Client: An arginine on one helix of this RNA-binding protein meets an acidic side chain and aromatic rings from a 71-residue minibinder. What surrounds it?

The target is: MSEVKPHIVRRTKTIDEVPKSFQGNLPKEQVVEDLKNRIEGLLKMIVEDSNDVGISVVQGERTTVFAVSCQRHNIARILGRKGKTIDAIRTLVTSVTGRYGFRAVVEVPYFEEVKISE

The starting binder is: SEMEEEFPELLEENIEEILSFAKFYDIPISLVRKAFFEAMADYFERKYGMSPDDFLKKANKKMEEVEALNQ

Computed backbone of the complex, before any changes:
Amino acid sequence: MSEVKPHIVRRTKTIDEVPKSFQGNLPKEQVVEDLKNRIEGLLKMIVEDSNDVGISVVQGERTTVFAVSCQRHNIARILGRKGKTIDAIRTLVTSVTGRYGFRAVVEVPYFEEVKISE
Amino acid sequence: SEMEEEFPELLEENIEEILSFAKFYDIPISLVRKAFFEAMADYFERKYGMSPDDFLKKANKKMEEVEALNQ
Repeated sequence: MSEVKPHIVRRTKTIDEVPKSFQGNLPKEQVVEDLKNRIEGLLKMIVEDSNDVGISVVQGERTTVFAVSCQRHNIARILGRKGKTIDAIRTLVTSVTGRYGFRAVVEVPYFEEVKISE
Repeated sequence: SEMEEEFPELLEENIEEILSFAKFYDIPISLVRKAFFEAMADYFERKYGMSPDDFLKKANKKMEEVEALNQ
């Protein structure tokens, strides 16, 4: 086995670019992807069928949208009691994106209303 | 019981993630904790019928212990 390509992944370049504790110089695209994956993991924990929930990213001109995809039967769990879970997630997302200087929102899907007059 | 085995293991794993997440983005631990613990409370209620208030009380106490050890 002597045919090793000398193309070494530039680990020193990666290491040189790794911030200490605050990742302020990461590209927005990397922040968005990392945050998407972390929040997606949280959402997958709270639903029964983790393959039915995910996040897609829509890049607007002024706002990055983390769009939650889920089935109708999952929406109540994603919102949580009194909306506490989704509110906490929204606050977490905006705290991160604010540190990197961009605006983001978390959208949950709209499902046609069932008559709600009790 | 299955809950008695899963609760401490899952909680400790999520606390480690909470701390790592907050450090990586340099944001308050309390913001990350709130999101993770609300999701875990929903999980334990769904799977084991555990009261969300009971979950949060126990989880916050454990988090205080961990933070005190890591000062």

Consultant: Every structure and binding effect we discuss is computed, not measured. That arginine is target R38, which pairs with binder E17 and lies against F21 and Y25, all on helix 1. Binder D26, in the following loop, pairs with target R99. Helix 2 covers target L42, M45, A88 and L92. Each trial edits the baseline, the best binder so far, and only improvements carry forward.

Client: What happens in trial 1, with F to Y at position 21, D to S at 26 and V to L at 32?

Consultant: Predicted affinity falls sharply. Originally, F21 and V32 both touch target L92, while D26 forms its salt bridge. The variant has no reliable placement, so the cause stays unresolved.

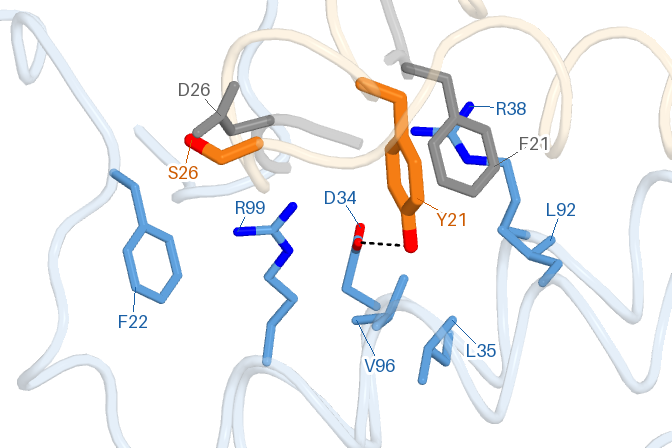
F to Y at 21 and D to S at 26, old side chains gray and new orange, with target residues including R38, L92 and R99 in blue. Only one of the repeated predictions is pictured each time, with dashes for its possible hydrogen bonds; the text counts only contacts that most of the models share.

Client: Trial 2 has F to L at position 21, Y to L at 25 and Y to N at 43.

Consultant: It is predicted to bind far worse. The binder shifts: L21 keeps target R38 but loses L35 and L92, L25 lacks the hydrogen bond to target D34, and N43 only grazes target M45. Smaller side chains may cover this surface poorly.

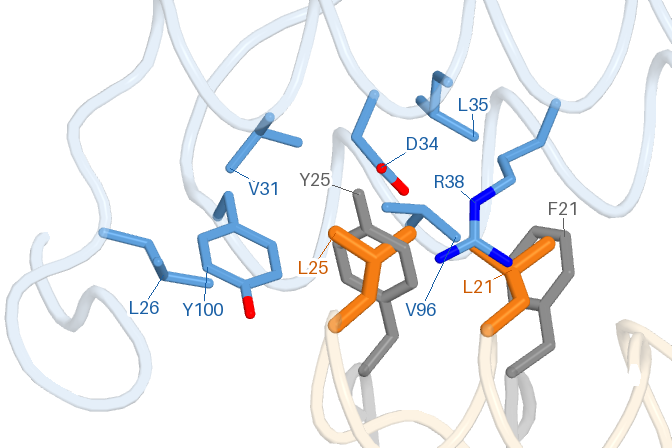
Y to L at 25 and F to L at 21, near target L35, R38 and Y100.

Client: And trial 3, D to G at position 26, F to L at 36 and E to I at 45?

Consultant: These swaps are predicted to destabilize the complex greatly. G26 offers target R99 a backbone hydrogen bond in place of the salt bridge. L36 still meets target L42, but the binder moves and D42 loses its bond to target T85. I45 makes no lasting contact.

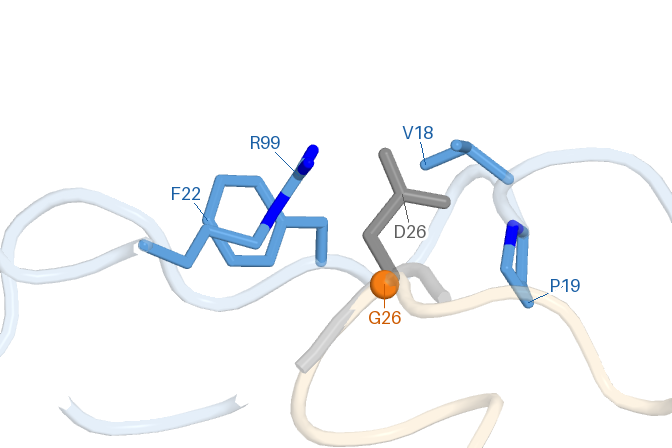
D to G at 26 near target F22 and R99, with the old binder overlaid on the new pose.

Client: Trial 4 brings L to I at position 31, V to L at 32 and P to E at 52.

Consultant: Predicted affinity decreases steeply. E52 gains a salt bridge to target K84 and L32 keeps target L92, but the binder shifts, parting F21 from target L92 and Y25 from target R38. Those losses may outweigh the new charge pair.

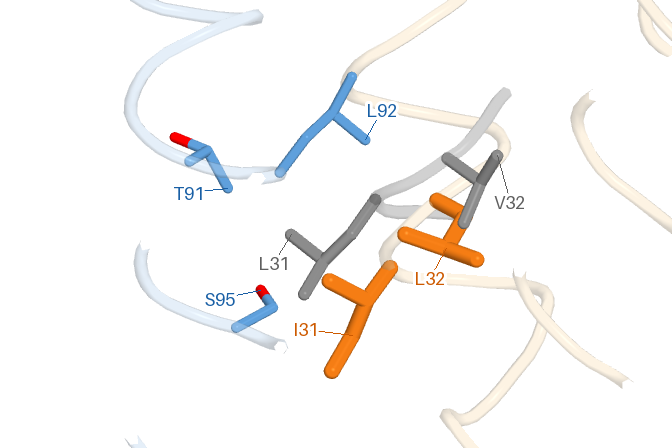
L to I at 31 and V to L at 32, beside target T91, L92 and S95.

Client: What about trial 5, E to F at position 17 alone?

Consultant: This is expected to be a much weaker binder. The ring rests against target R38 but cannot replace the salt bridge, which suggests that the negative charge matters here.

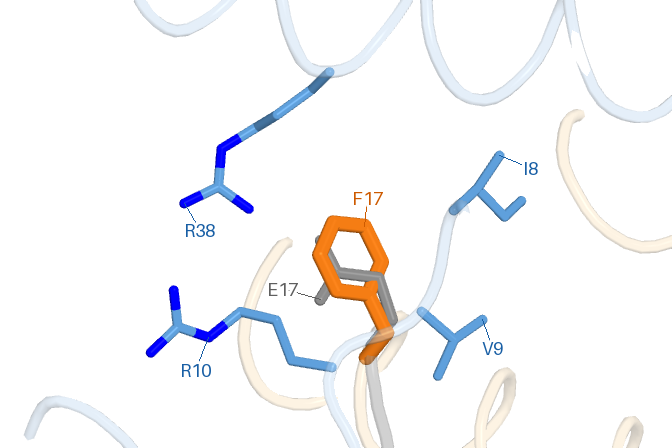
E to F at 17 near target R38, with the old binder overlaid on the new pose.

Client: Trial 6 combines K to L at position 23, F to Y at 24 and Y to P at 25.

Consultant: It is predicted to bind much worse, and no trustworthy pose emerges. Proline removes the ring lying against target R38, V96 and Y100 and could distort the end of helix 1, though its effect is not isolated.

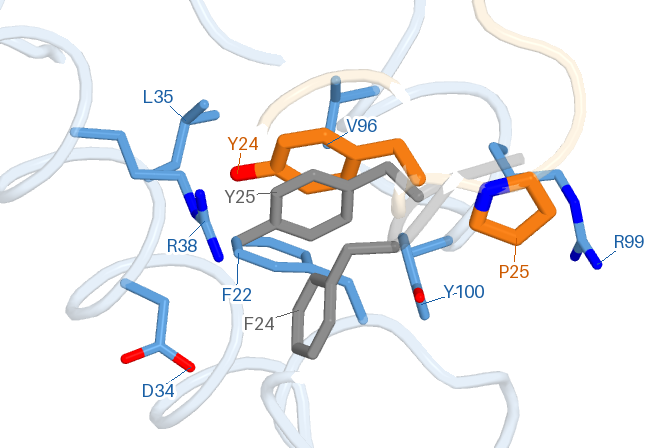
F to Y at 24 and Y to P at 25, near target R38, V96 and Y100.

Client: And F to L at position 24, Y to R at 25 and D to N at 26, in trial 7?

Consultant: Predicted affinity falls a long way. The swaps remove rings that meet target L26 and V96, along with the charge facing target R99. The new contacts are too uncertain to interpret.

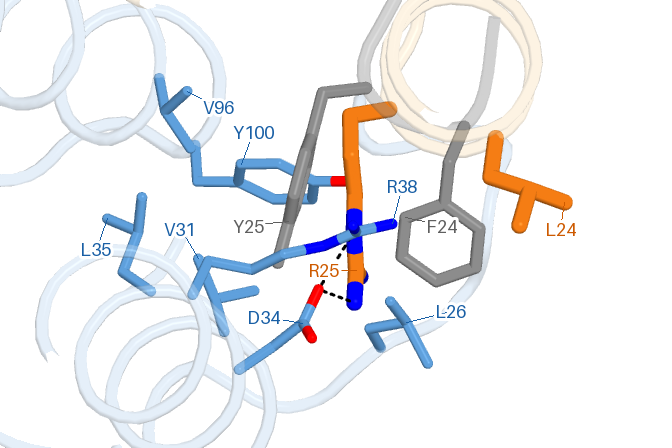
Y to R at 25 and F to L at 24, near target L26, D34 and Y100.

Client: Trial 8 has F to Y at position 21, I to Q at 27 and L to A at 31.

Consultant: The set is predicted to destabilize the complex severely, leaving no dependable pose. The original side chains all lie near target L92, I27 and L31 only loosely. More polar or smaller replacements may suit that hydrophobic patch poorly.

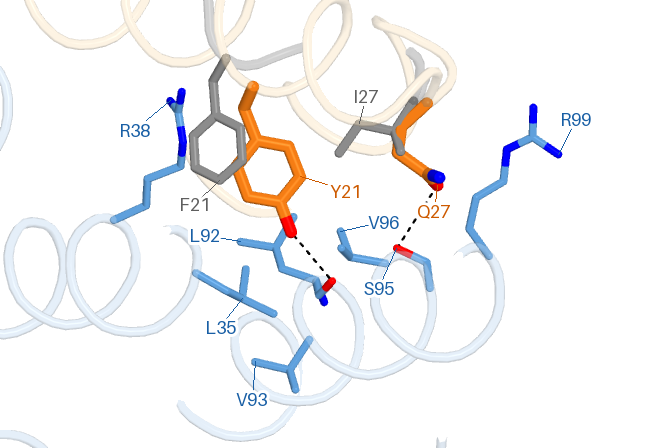
F to Y at 21 and I to Q at 27, near target R38, L92 and V96.

Client: What does F to Q at position 21 do by itself, in trial 9?

Consultant: Predicted affinity decreases greatly. Glutamine still touches target R38 but gives up target L35 and L92, apparently losing hydrophobic packing with nothing to compensate.

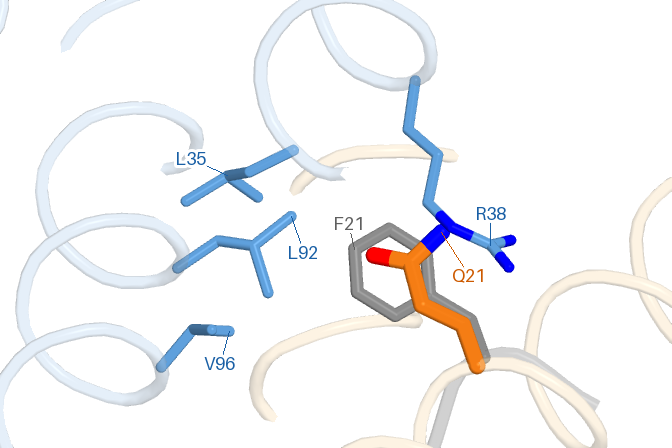
F to Q at 21 among target L35, R38, L92 and V96.

Client: Trial 10 is D to N at position 42.

Consultant: Predicted affinity is about unchanged. The hydrogen bond to target T85 goes, and asparagine only brushes target I46 and R77, so that bond seems dispensable.

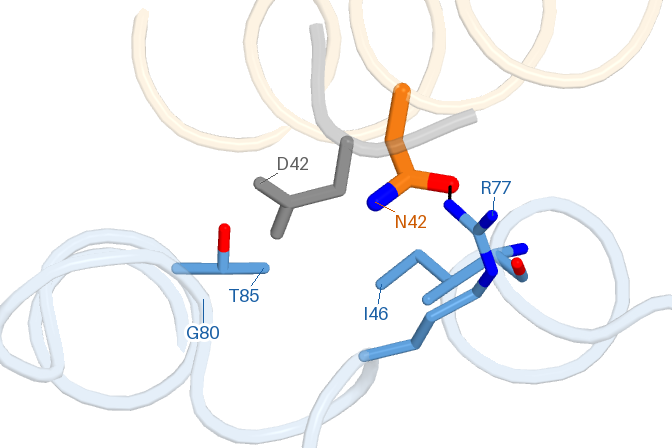
D to N at 42 near target I46, R77 and T85.

Client: How about trial 11, Y to R at position 25, D to E at 26 and R to Q at 46?

Consultant: A far weaker binder is expected. In a shifted pose, R25 pairs with target D34 but abandons target V96 and Y100, and E26 scarcely reaches target R99. Q46 bonds to the target backbone at A76 instead of M45 and I46.

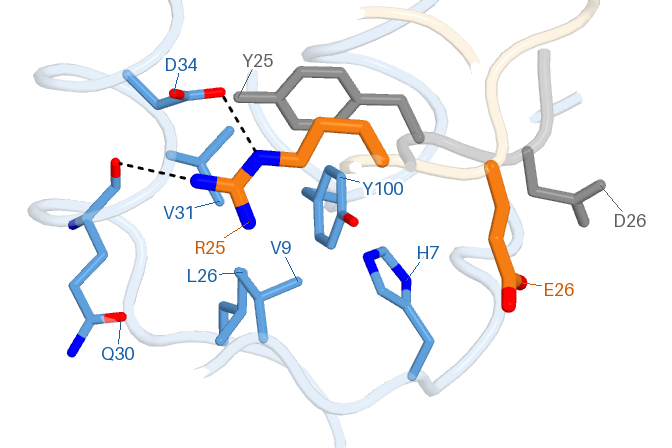
Y to R at 25 and D to E at 26, near target V31, D34 and Y100.

Client: Trial 12 takes K to R at position 23, K to R at 34 and A to S at 39.

Consultant: It is predicted to bind about equally well. R23 stays peripheral, R34 settles against target A88, and S39 has a looser hold on target L42. Small gains and losses may cancel.

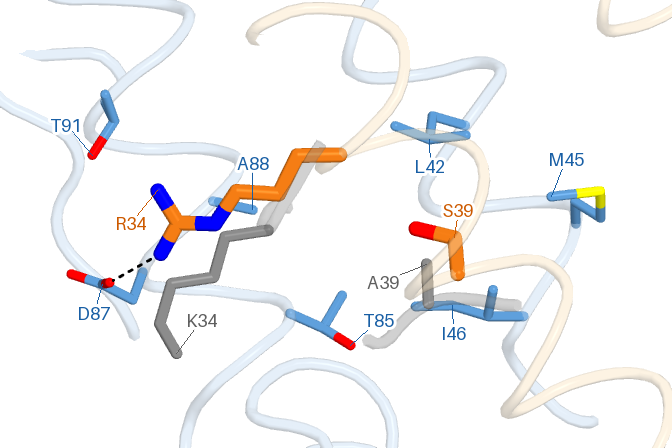
A to S at 39 and K to R at 34, near target L42 and A88.

Client: And trial 13, K to I at position 23?

Consultant: Predicted affinity holds roughly steady. Lysine skims target S21 and isoleucine skims target K20, consistent with a tolerant position at the rim.

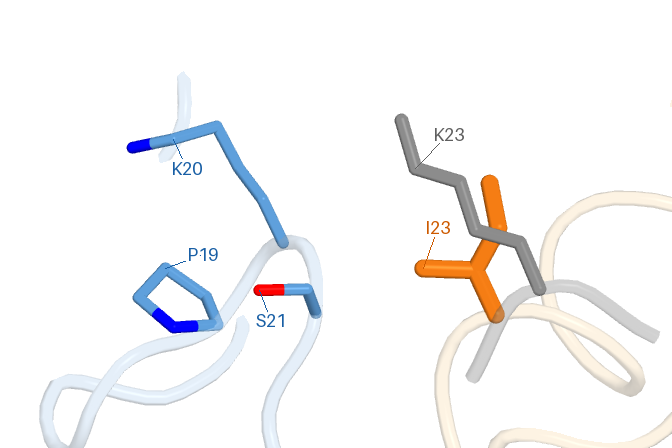
K to I at 23 beside target P19, K20 and S21.

Client: Trial 14 is E to M at position 67.

Consultant: Predicted affinity rises, and M67 enters the baseline. Neither side chain at this helix 3 position holds a target contact. Elsewhere, binder L10 reaches target M45 and D42 bonds to the backbone of target R81, but the contacts do not explain how this swap helps.

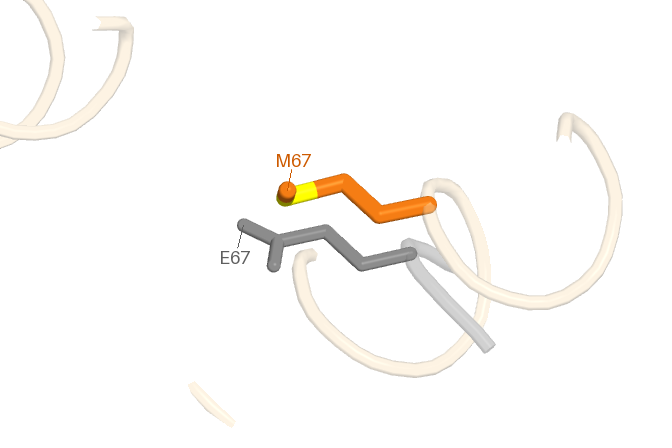
E to M at 67, with no target residue close enough to draw.

Client: What follows from L to V at position 10, D to R at 26 and E to D at 45, in trial 15?

Consultant: There is little change in predicted affinity. V10 eases away from target M45, and D45 has no stable partner. R26 loses the salt bridge to target R99 yet keeps the packing and backbone hydrogen bond there, so the acidic charge appears optional.

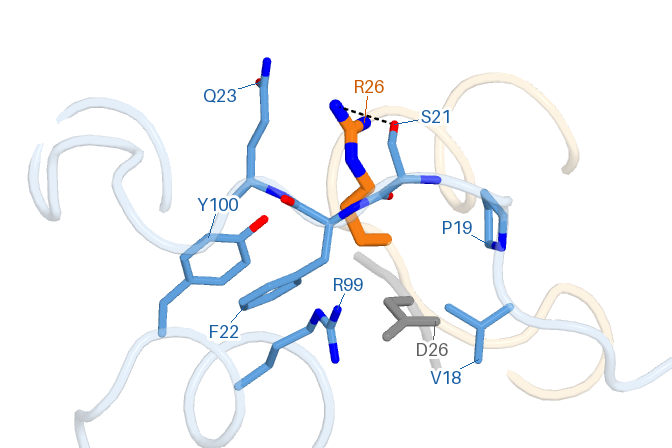
D to R at 26 near target F22, R99 and Y100.

Client: Trial 16 has E to W at position 17, Y to W at 25 and R to Q at 46.

Consultant: It is predicted to bind far worse. W25 packs broadly and Q46 hydrogen-bonds to target R77, but W17 forfeits the salt bridge to target R38. That echoes trial 5, although any of these swaps could contribute.

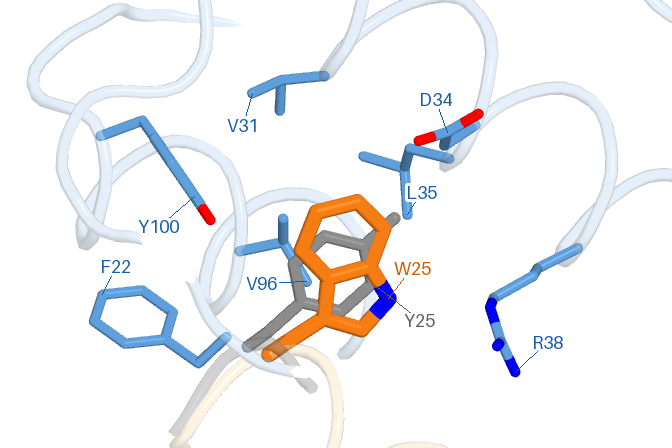
Y to W at 25 among target L35, R38, V96 and Y100.

Client: And trial 17, L to I at position 31, D to S at 42 and S to D at 51?

Consultant: Together they are predicted to stabilize the complex, and all join the baseline. I31 sits against target T91, L92 and S95, which leucine only grazes. S42 trades hydrogen bonds for packing against target I46, while D51 has no steady partner. A closer fit of helix 2 is plausible, but no single swap can take the credit.

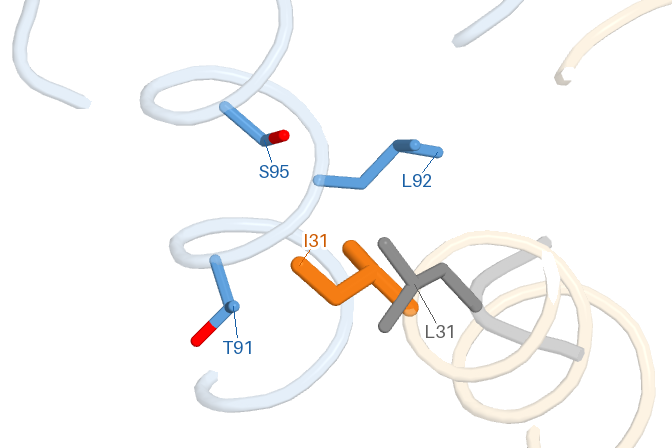
L to I at 31 beside target T91, L92 and S95.

Client: Trial 18 is F to R at position 21.

Consultant: Predicted affinity stays about level, so the baseline keeps F21. Arginine loses target L92 and V96 but lies along target R38, despite their like charges, and forms a salt bridge with target D34. That pair may supply the compensation glutamine lacks, though the baselines differ.

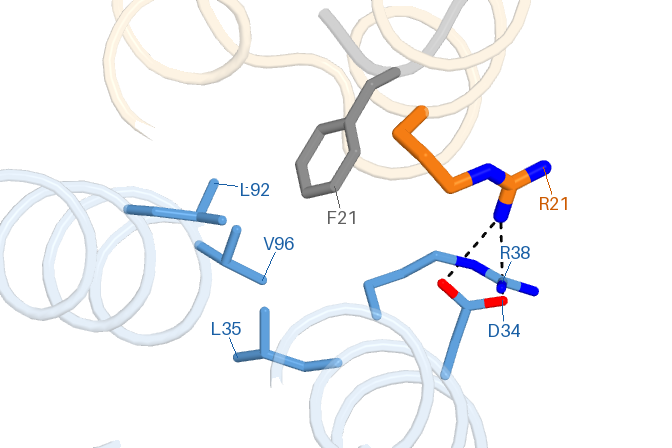
F to R at 21 near target D34, R38 and L92.

Client: Which design comes out best overall?

Consultant: The one from trial 17, carrying I31, S42, D51 and M67. It is expected to be a much stronger binder than the start, and its interface is modelled with confidence.

Its sequence is: SEMEEEFPELLEENIEEILSFAKFYDIPISIVRKAFFEAMASYFERKYGMDPDDFLKKANKKMEEVMALNQ

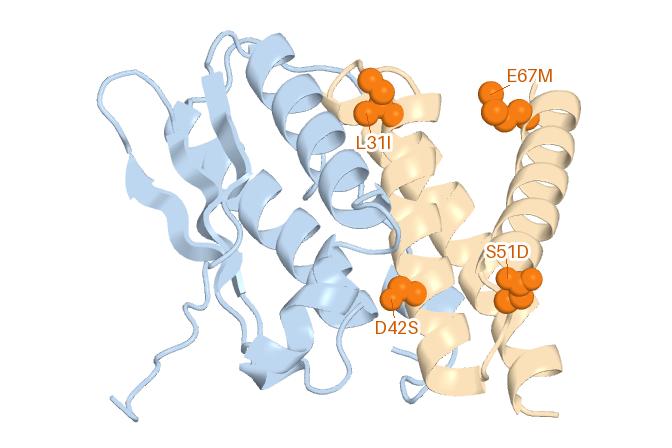
The final complex, target pale blue and binder pale orange, with side chains that differ from the start as orange spheres.

Client: So what does this target want from a binder?

Consultant: The predictions favor an acidic residue at binder position 17, facing target R38, and aromatic rings at 21 and 25 spanning that arginine and target L92, V96 and Y100. Arginine is tolerated at 21, and the case for Y25 rests on combined swaps. Binder I27, I31, V32 and A35 supply compact hydrophobic packing around target L92 and S95, while F36, M40 and Y43 cover target L42 and M45. A small S42 fits against target I46, and R46 hydrogen-bonds to the nearby target backbone.

Binder positions 23 and 42 accept some variety, and 26 need not be acidic. The predictions argue against replacing E17 with a ring, putting glutamine at 21, or stripping several hydrophobic side chains from helix 1 and its loop at once.